# Editing a nanobody against beta-lactamase

The nanobody covered a patch of beta-lactamase helices and their connecting loops, where acidic side chains lay beside tyrosines and aliphatic residues. None of these binders was made or assayed, so all structures and binding effects are predictions.

Target sequence: MKKIILILTLLLITGLCANQDRNATLEGMKQESIQAYKNGQYTKVIEIESKAFKLGRKNSPNYIASMYRYKLLDHDKAIMWYKIGVEHNNSSSAYNLATLYQTYESFKLAEEYYLKSNKLGGKSAPYALGLLYKKKLKNYPKAIEWYKKAVDIGDANGAYALGILYRTEKRDYKEAEKWFIKALKMKHRNAPYNLARLYENDLKEYEKAIDVYKYFLVSHPNDKEVKETIKRLESL

Starting nanobody: EVQLQASGGGLVQAGGSLRLSCAASRSISTLKGMGWYRQAPGKQRELVASIIVKNKKNYPDSVKGRFAISRDNAENTVYLQMNSLKPEDTAVYYCNTLDKKFRSFWGQGTQVTVSS

The two are predicted to dock like this:
Amino acid sequence: MKKIILILTLLLITGLCANQDRNATLEGMKQESIQAYKNGQYTKVIEIESKAFKLGRKNSPNYIASMYRYKLLDHDKAIMWYKIGVEHNNSSSAYNLATLYQTYESFKLAEEYYLKSNKLGGKSAPYALGLLYKKKLKNYPKAIEWYKKAVDIGDANGAYALGILYRTEKRDYKEAEKWFIKALKMKHRNAPYNLARLYENDLKEYEKAIDVYKYFLVSHPNDKEVKETIKRLESL
Amino acid sequence: EVQLQASGGGLVQAGGSLRLSCAASRSISTLKGMGWYRQAPGKQRELVASIIVKNKKNYPDSVKGRFAISRDNAENTVYLQMNSLKPEDTAVYYCNTLDKKFRSFWGQGTQVTVSS
């Protein structure tokens, strides 16, 4: 019994040391990669991240692809590495591949990989799908569906985009008000200004417009246009 | 599946101009992107010009204003006009295309040498 317990304890200690060594190596590689990036050594970043991927860093294909995409401007290799990331269930790789296809106006492929990013738990994918359906595919029912899914996972951009969509495409100003208020409560930085504009220009509720413009000025104290607008509305 | 023939390199004095050509074996009107890259000895390959959908053109700061990419769909040819050449522009220049499936095809390089 003592010998068996000692053997099992040594095996556990050896496994813990191997994990700690691997984790220390991966942390060291992360710092090297960051420094190489700051130094403009992008092929060195790719080399370091390729090794880190073999040691189990799951997000390395996304970093490698981003170096090819944004720094080396080699989109063929960027697509290859994003696809490797997707095969390893990396939601960021799926998201970024979708955005790359979108820059080539390949909207069917962009949709496919945004949907895959969402399925993998990518929290940026619902809002991006809403934008794709609204701006590129002109499918407002699907845009609304995906913006609502963005709101459900806490993305304030979804509520803001619903406010804009109802105001501009549906001309349903009461529904737009509800979504801009939701976005404001979710701390969306553009929601106060747009809610105030809705009250001023579409709903003609000038006292509410003034209140929301004053709220906007708390974080934008030097906005002369809004100050002039408040003065004008107060004189009515 | 796309074969690329690059030409037009050579020796030129600083301040001079060269025009590189890249003839494609197939129609270039359906390609997703076309580009010119260069690689000097001991340096990483870098983009010098690209043209993608809707004729969107990209240049790094090192060549912006001096280099111009263009295409002639009727001749299936992509061009790089290089003006105000500097010794640091000395490199092997490669053309590249992306097809509709985003597969990359590379031409053979052409040497550009800029003397002082």
């Amino acid at each position: 019994m003592k010998k068996i317990i000692l053997i099992l304890t040594l095996l556990l200690i050896t496994g813990l040391c191997a994990n700690q060594d691997r984790n220390a190596t991966l942390e060291g590689m992360k710092q090297e990669s960051i420094q190489a990036y700051k130094n403009g050594q992008y092929t060195k970043v790719i080399e370091i991240e390729s090794k880190a991927f073999k040691l189990g860093r799951k997000n390395s294909p996304n970093y490698i692809a981003s170096m090819y995409r944004y720094k080396l401007l080699d989109h063929d290799k960027a697509i290859m590495w994003y696809k490797i990331g997707v095969e390893h269930n990396n939601s960021s790789s799926a998201y970024n591949l979708a955005t790359l296809y979108q820059t080539y106006e390949s909207f069917k492929l962009a949709e496919e990989y945004y949907l895959k990013s969402n399925k993998l738990g990518g929290k940026s994918a619902p809002y991006a799908l809403g934008l794709l359906y609204k701006k590129k595919l002109k499918n407002y029912p699907k845009a609304i569906e995906w913006y609502k899914k963005a709101v459900d996972i806490g993305d304030a951009n979804g509520a803001y985009a619903l406010g804009i969509l109802y105001r501009t495409e549906k001309r349903d100003y009461k529904e737009a008000e509800k979504w801009f208020i939701k976005a404001l409560k979710m701390k969306h930085r553009n929601a106060p200004y747009n809610l105030a504009r809705l009250y001023e220009n579409d709903l003609k509720e000038y006292e509410k417009a003034i209140d929301v413009y004053k709220y906007f000025l708390v974080s934008h104290p030097n906005d002369k246009e809004v100050k002039e607008t408040i003065k004008r509305l107060e004189s009515l | 599946e796309v074969q690329l023939q690059a030409s037009g390199g050579g020796l030129v004095q600083a301040g001079g101009s060269l025009r590189l050509s890249c003839a494609a074996s197939r129609s270039i009107s359906t390609l997703k992107g076309m580009g010119w890259y260069r690689q000097a000895p001991g340096k990483q390959r870098e983009l010098v010009a690209s043209i993608i959908v809707k004729n969107k053109k990209n240049y790094p700061d090192s060549v912006k204003g001096r280099f111009a990419i263009s295409r002639d769909n009727a001749e299936n040819t992509v061009y790089l006009q290089m003006n105000s050449l500097k010794p640091e522009d000395t490199a092997v220049y490669y053309c590249n295309t992306l097809d509709k499936k985003f597969r990359s095809f590379w031409g053979q390089g052409t040497q550009v040498t800029v003397s002082s």

Numbering runs sequentially along each chain and follows no antibody scheme. Each candidate was compared with the parent sequence, meaning the best design up to that point.

## CDR1 and CDR3 around target Y104

The first candidate carried K32M in CDR1, where the lysine had hydrogen-bonded to target S106. Its predicted affinity stayed about level with the parent sequence, and K32 was retained. Methionine lay against target Y104 instead, so the new packing may have offset the lost bond.

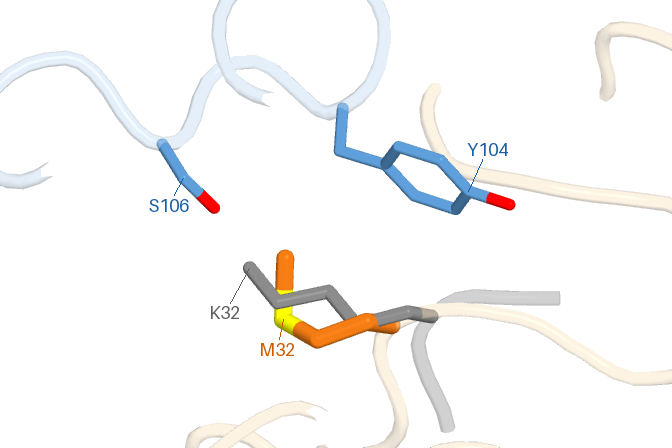
K32M beside target Y104 and S106, with the old side chain gray, the new one orange and target residues blue. Each close-up shows one of several predicted models, with close polar atoms joined by dashes; only those that persist from model to model count as bonds in the text.

F102S replaced a CDR3 phenylalanine nestled among target I79, Y101, Y104, S106 and L109. The edit was predicted to be detrimental to binding. The nanobody could no longer be placed reliably, perhaps because serine was too small and polar for that largely hydrophobic pocket.

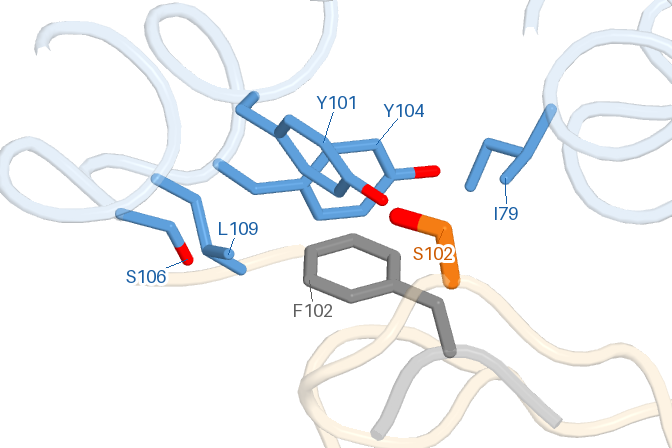
F102S overlaid on the earlier pose, with target I79, Y101, Y104, S106 and L109.

G33K put a lysine at a CDR1 position that had made no consistent contact. It likely favored complex formation by a wide margin, and this candidate became the parent sequence. K33 formed a salt bridge with target D76 and leaned on target Y104, while binder Y37 and N96 gained hydrogen bonds to D76. The added charge seemed to organize a polar network around the aspartate.

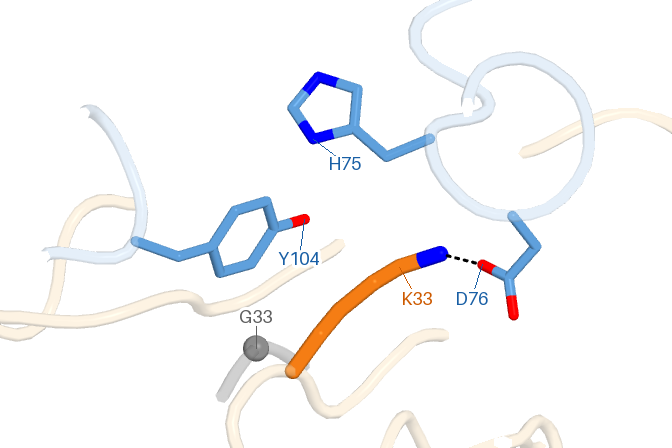
G33K with target H75, D76 and Y104.

## CDR1 and CDR2 along the acidic surface

K54R changed a CDR2 lysine that had rested against target E105 and formed a salt bridge with it. With arginine in place, the nanobody became a tighter binder in the prediction, and the edit was carried forward. The salt bridge persisted, and the broader guanidinium group may have met the carboxylate at a better angle.

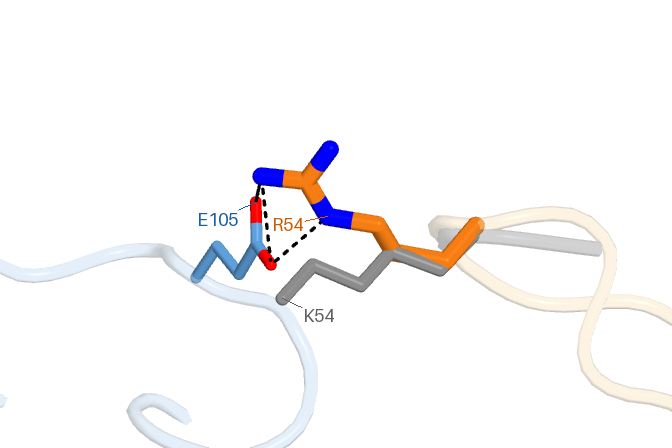
K54R beside target E105.

K32Y exchanged the lysine that by then touched target Y104 as well as bonding to S106. The mutant was expected to bind far less avidly than the parent sequence. No dependable binding arrangement emerged. Since methionine had been tolerated earlier, the site may accept a slim, flexible chain more readily than a ring.

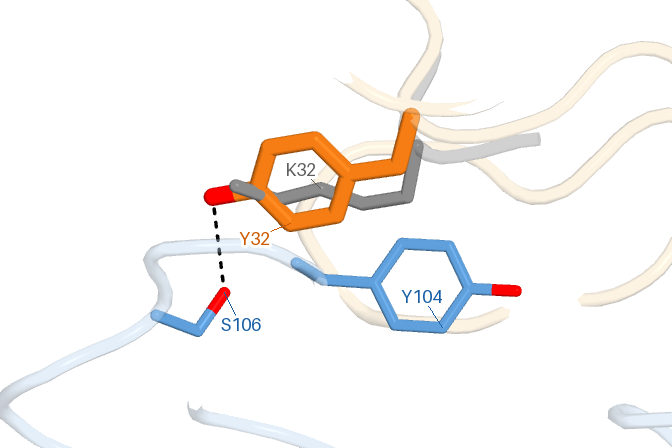
K32Y with target Y104 and S106.

K33R altered the residue salt-bridged to target D76. This variant's computed affinity sank below that of the parent sequence. Arginine kept the bridge, and binder K32 gained a hydrogen bond to the backbone of target Y104, but binder Y37 lost its bonds to target D74 and D76. The larger group apparently disturbed its neighbors despite carrying the same charge.

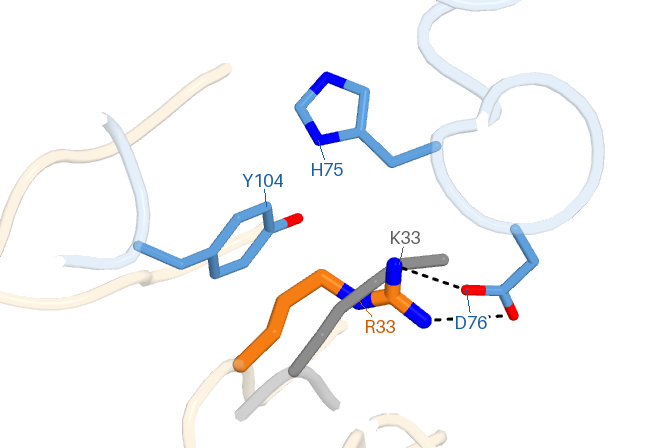
K33R with target H75, D76 and Y104.

R54H replaced the arginine paired with target E105. For binding, the edit was modelled as detrimental. Histidine still touched E105 and hydrogen-bonded to it, but a shorter, mostly neutral side chain was presumably a poor substitute for a salt bridge.

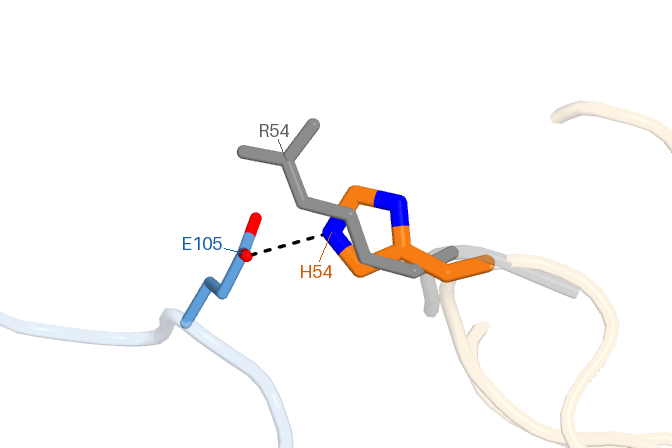
R54H next to target E105.

R54E reversed the charge on that same partner of target E105. It likely disfavored complex formation strongly. The glutamate found no lasting contact, consistent with repulsion between carboxylates, and R54 stayed.

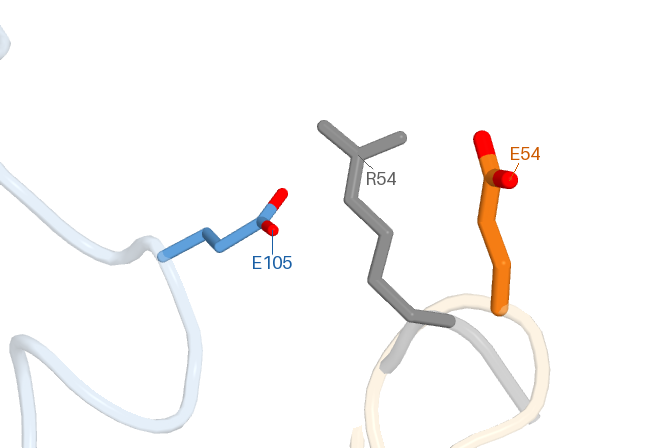
R54E and target E105.

I52E introduced an acid into CDR2 where isoleucine had lain against target Y104. Once it was in, the nanobody became a much weaker binder by prediction. Its placement on the target was uncertain. Losing a nonpolar contact and bringing negative charge toward an acidic surface could both have contributed.

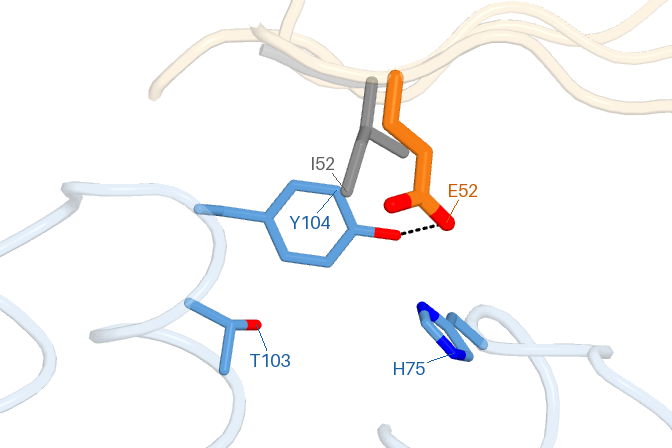
I52E with target H75, T103 and Y104.

## CDR3 over target D76 and the neighboring pocket

L98Y enlarged a CDR3 leucine that had sat against target D76. The mutant was expected to bind less avidly than the parent sequence. Tyrosine hydrogen-bonded to the side chain and backbone of D76 and reached target Y104. However, binder K33 lost its salt bridge, binder K32 its packing with target Y104, and binder Y37 its bond to target D74. The new contacts seemed to displace more valuable ones.

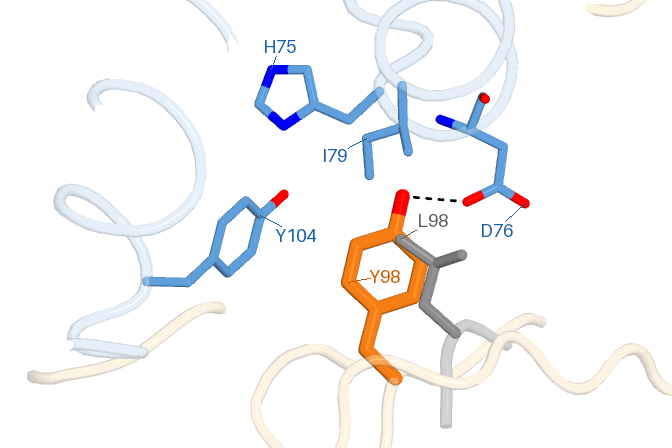
L98Y with target H75, D76, I79 and Y104.

F102K put lysine in place of the ring held by target I79, Y101, Y104, S106 and L109. This was predicted to be severely detrimental to binding. No well-defined complex resulted, plausibly because burying a charge among hydrophobic groups is costly.

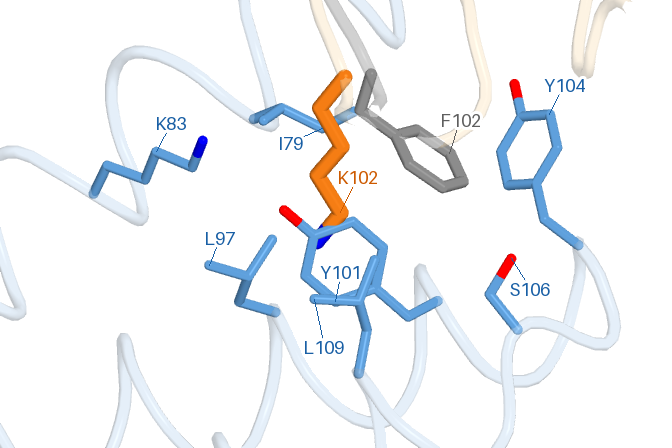
F102K overlaid on the earlier pose, with target residues including I79, K83, Y101 and Y104.

F102Q swapped the same pocket-filling ring for a neutral amide. It likely disfavored complex formation heavily. Again the binding geometry was unresolved, which suggested that even an uncharged polar chain could not stand in for phenylalanine.

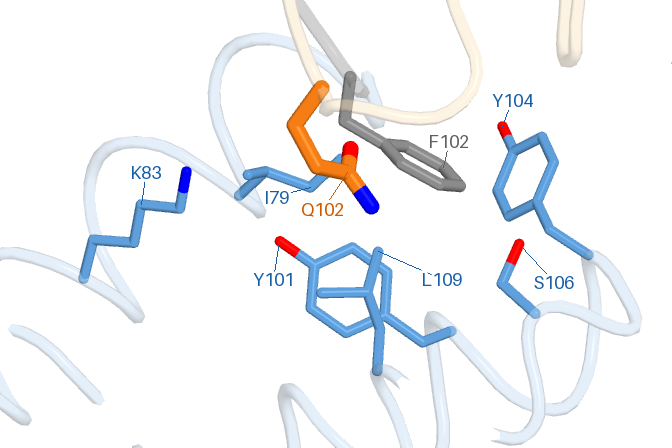
F102Q overlaid on the earlier pose, with target residues including I79, Y101, Y104 and L109.

L98F placed a ring without a hydroxyl where leucine had touched target D76. The variant's affinity probably fell below that of the parent sequence. Phenylalanine contacted target H75, D76, I79 and Y104, but binder F102 lost touch with I79, and binder Y37 lost its bond to target D74. Both aromatic edits at this position pointed to excess bulk, and L98 remained.

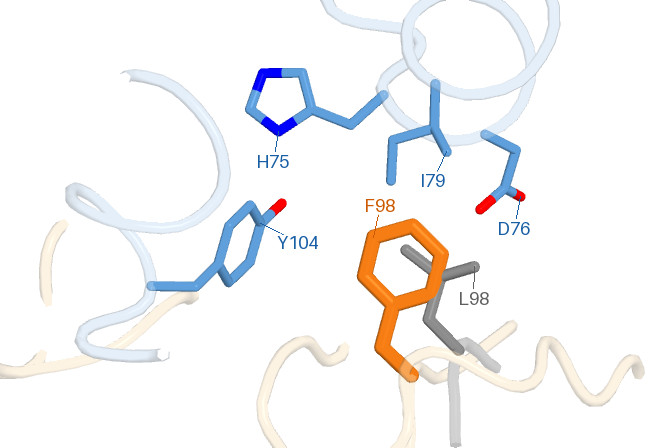
L98F with target H75, D76, I79 and Y104.

## The CDR2 rim and the CDR3 pocket

N58L changed a CDR2 asparagine that had no persistent target partner. With leucine there, the nanobody became a tighter binder as modelled, giving a new parent sequence. L58 only grazed target L73 and H75. A nonpolar side chain may have suited that rim, though such faint contact did not fully explain the gain.

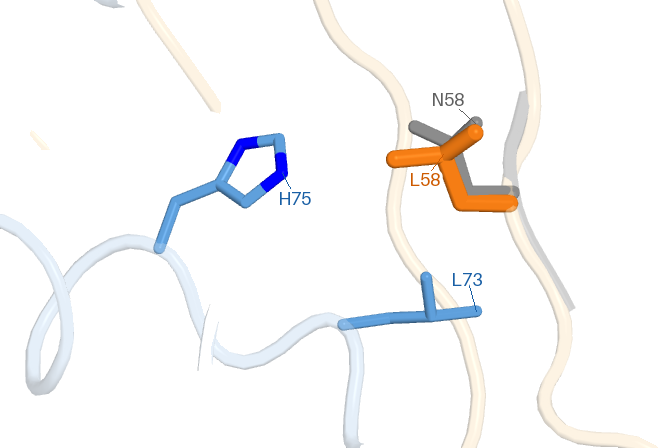
N58L near target L73 and H75.

F102G removed the side chain seated among target I79, Y101, Y104, S106 and L109. The mutant was expected to bind far less avidly than the parent sequence. Glycine merely brushed L109, and contacts shifted elsewhere: binder K33 and L98 gained packing with target Y104, K32 traded its bond to target S106 for one to the E105 backbone, and binder Y37 lost its bond to target D74. The rearrangement apparently could not make up for an empty pocket.

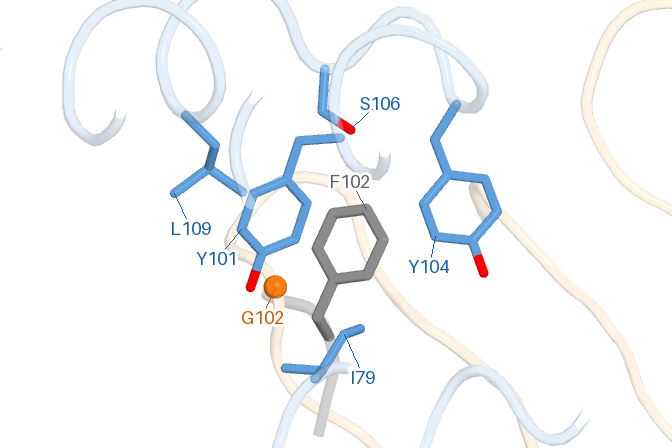
F102G with target I79, Y101, Y104, S106 and L109.

F102W offered a larger ring to the pocket that phenylalanine had occupied. Its predicted affinity dropped below that of the parent sequence. Tryptophan still met target I79, Y101, Y104 and L109, but binder Y37, N96 and S104 all lost hydrogen bonds to target D76. Accommodating the indole may have pushed that network out of alignment.

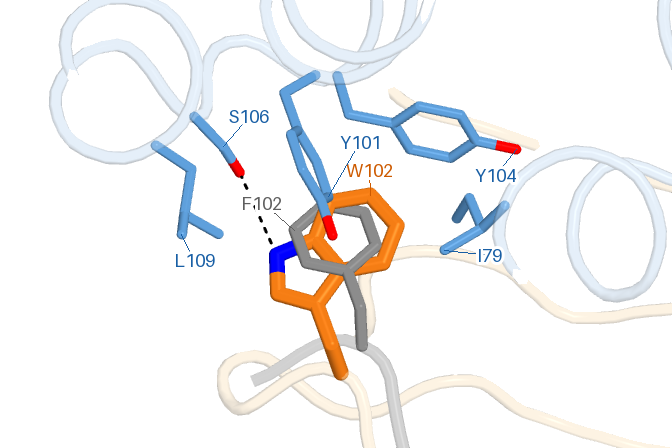
F102W among target I79, Y101, Y104, S106 and L109.

L58Q replaced the leucine that skimmed target L73 and H75. The edit was computed to be detrimental to binding. Glutamine touched the same residues just as lightly, so contacts did not explain the difference. Leucine's advantage over both amides suggested a preference for hydrophobicity here.

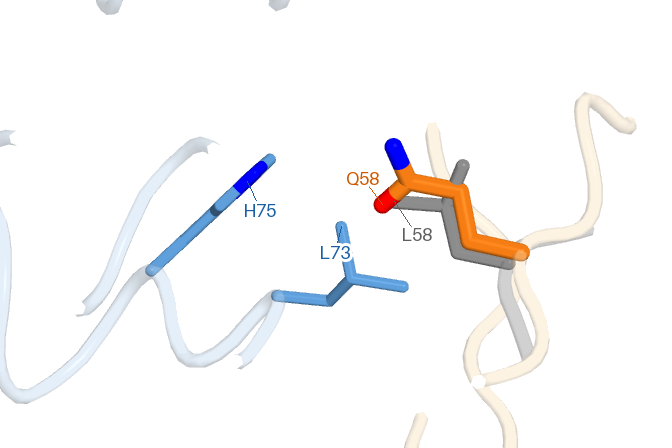
L58Q near target L73 and H75.

## The whole interface

The best design combined G33K, K54R and N58L. It was predicted to bind far better than the starting nanobody, with a confidently modelled interface.

Final sequence: EVQLQASGGGLVQAGGSLRLSCAASRSISTLKKMGWYRQAPGKQRELVASIIVRNKKLYPDSVKGRFAISRDNAENTVYLQMNSLKPEDTAVYYCNTLDKKFRSFWGQGTQVTVSS

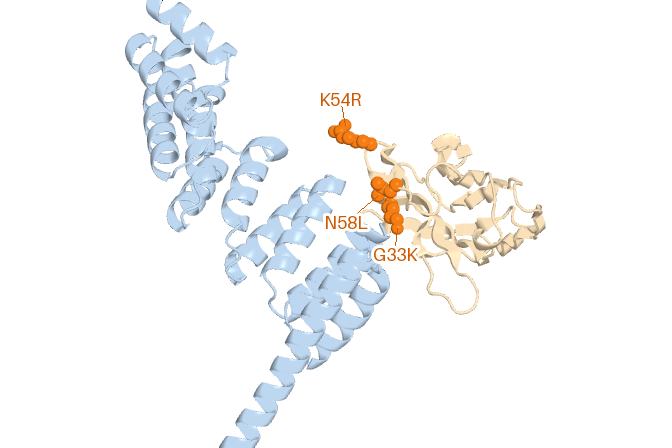
The final complex, with the target pale blue, the binder pale orange and side chains that differ from the start as orange spheres.

The predictions favored positive charges matched individually to the target's acids: lysine at binder position 33 for target D76, and arginine at binder 54 for target E105. Binder Y37, N96 and S104 completed the hydrogen bonding around D76, with Y37 also reaching target D74. Binder K32 bonded to target S106, although methionine did about as well in the starting design.

For packing, they favored phenylalanine at binder 102, in the pocket lined by target I79, Y101, Y104, S106 and L109, over every smaller, polar or larger replacement tried. Aliphatic binder residues supplied the rest: I52 and V53 on target Y104, L98 on target D76, and L47 on target L73 with L58 nearby.

They disfavored acids at binder 52 and 54, histidine at 54, arginine at 33, amides at 58, and aromatic rings at 32 and 98. On this surface, extra local contacts appeared to be worth less than a well-fitted pocket and an intact network around target D74 and D76.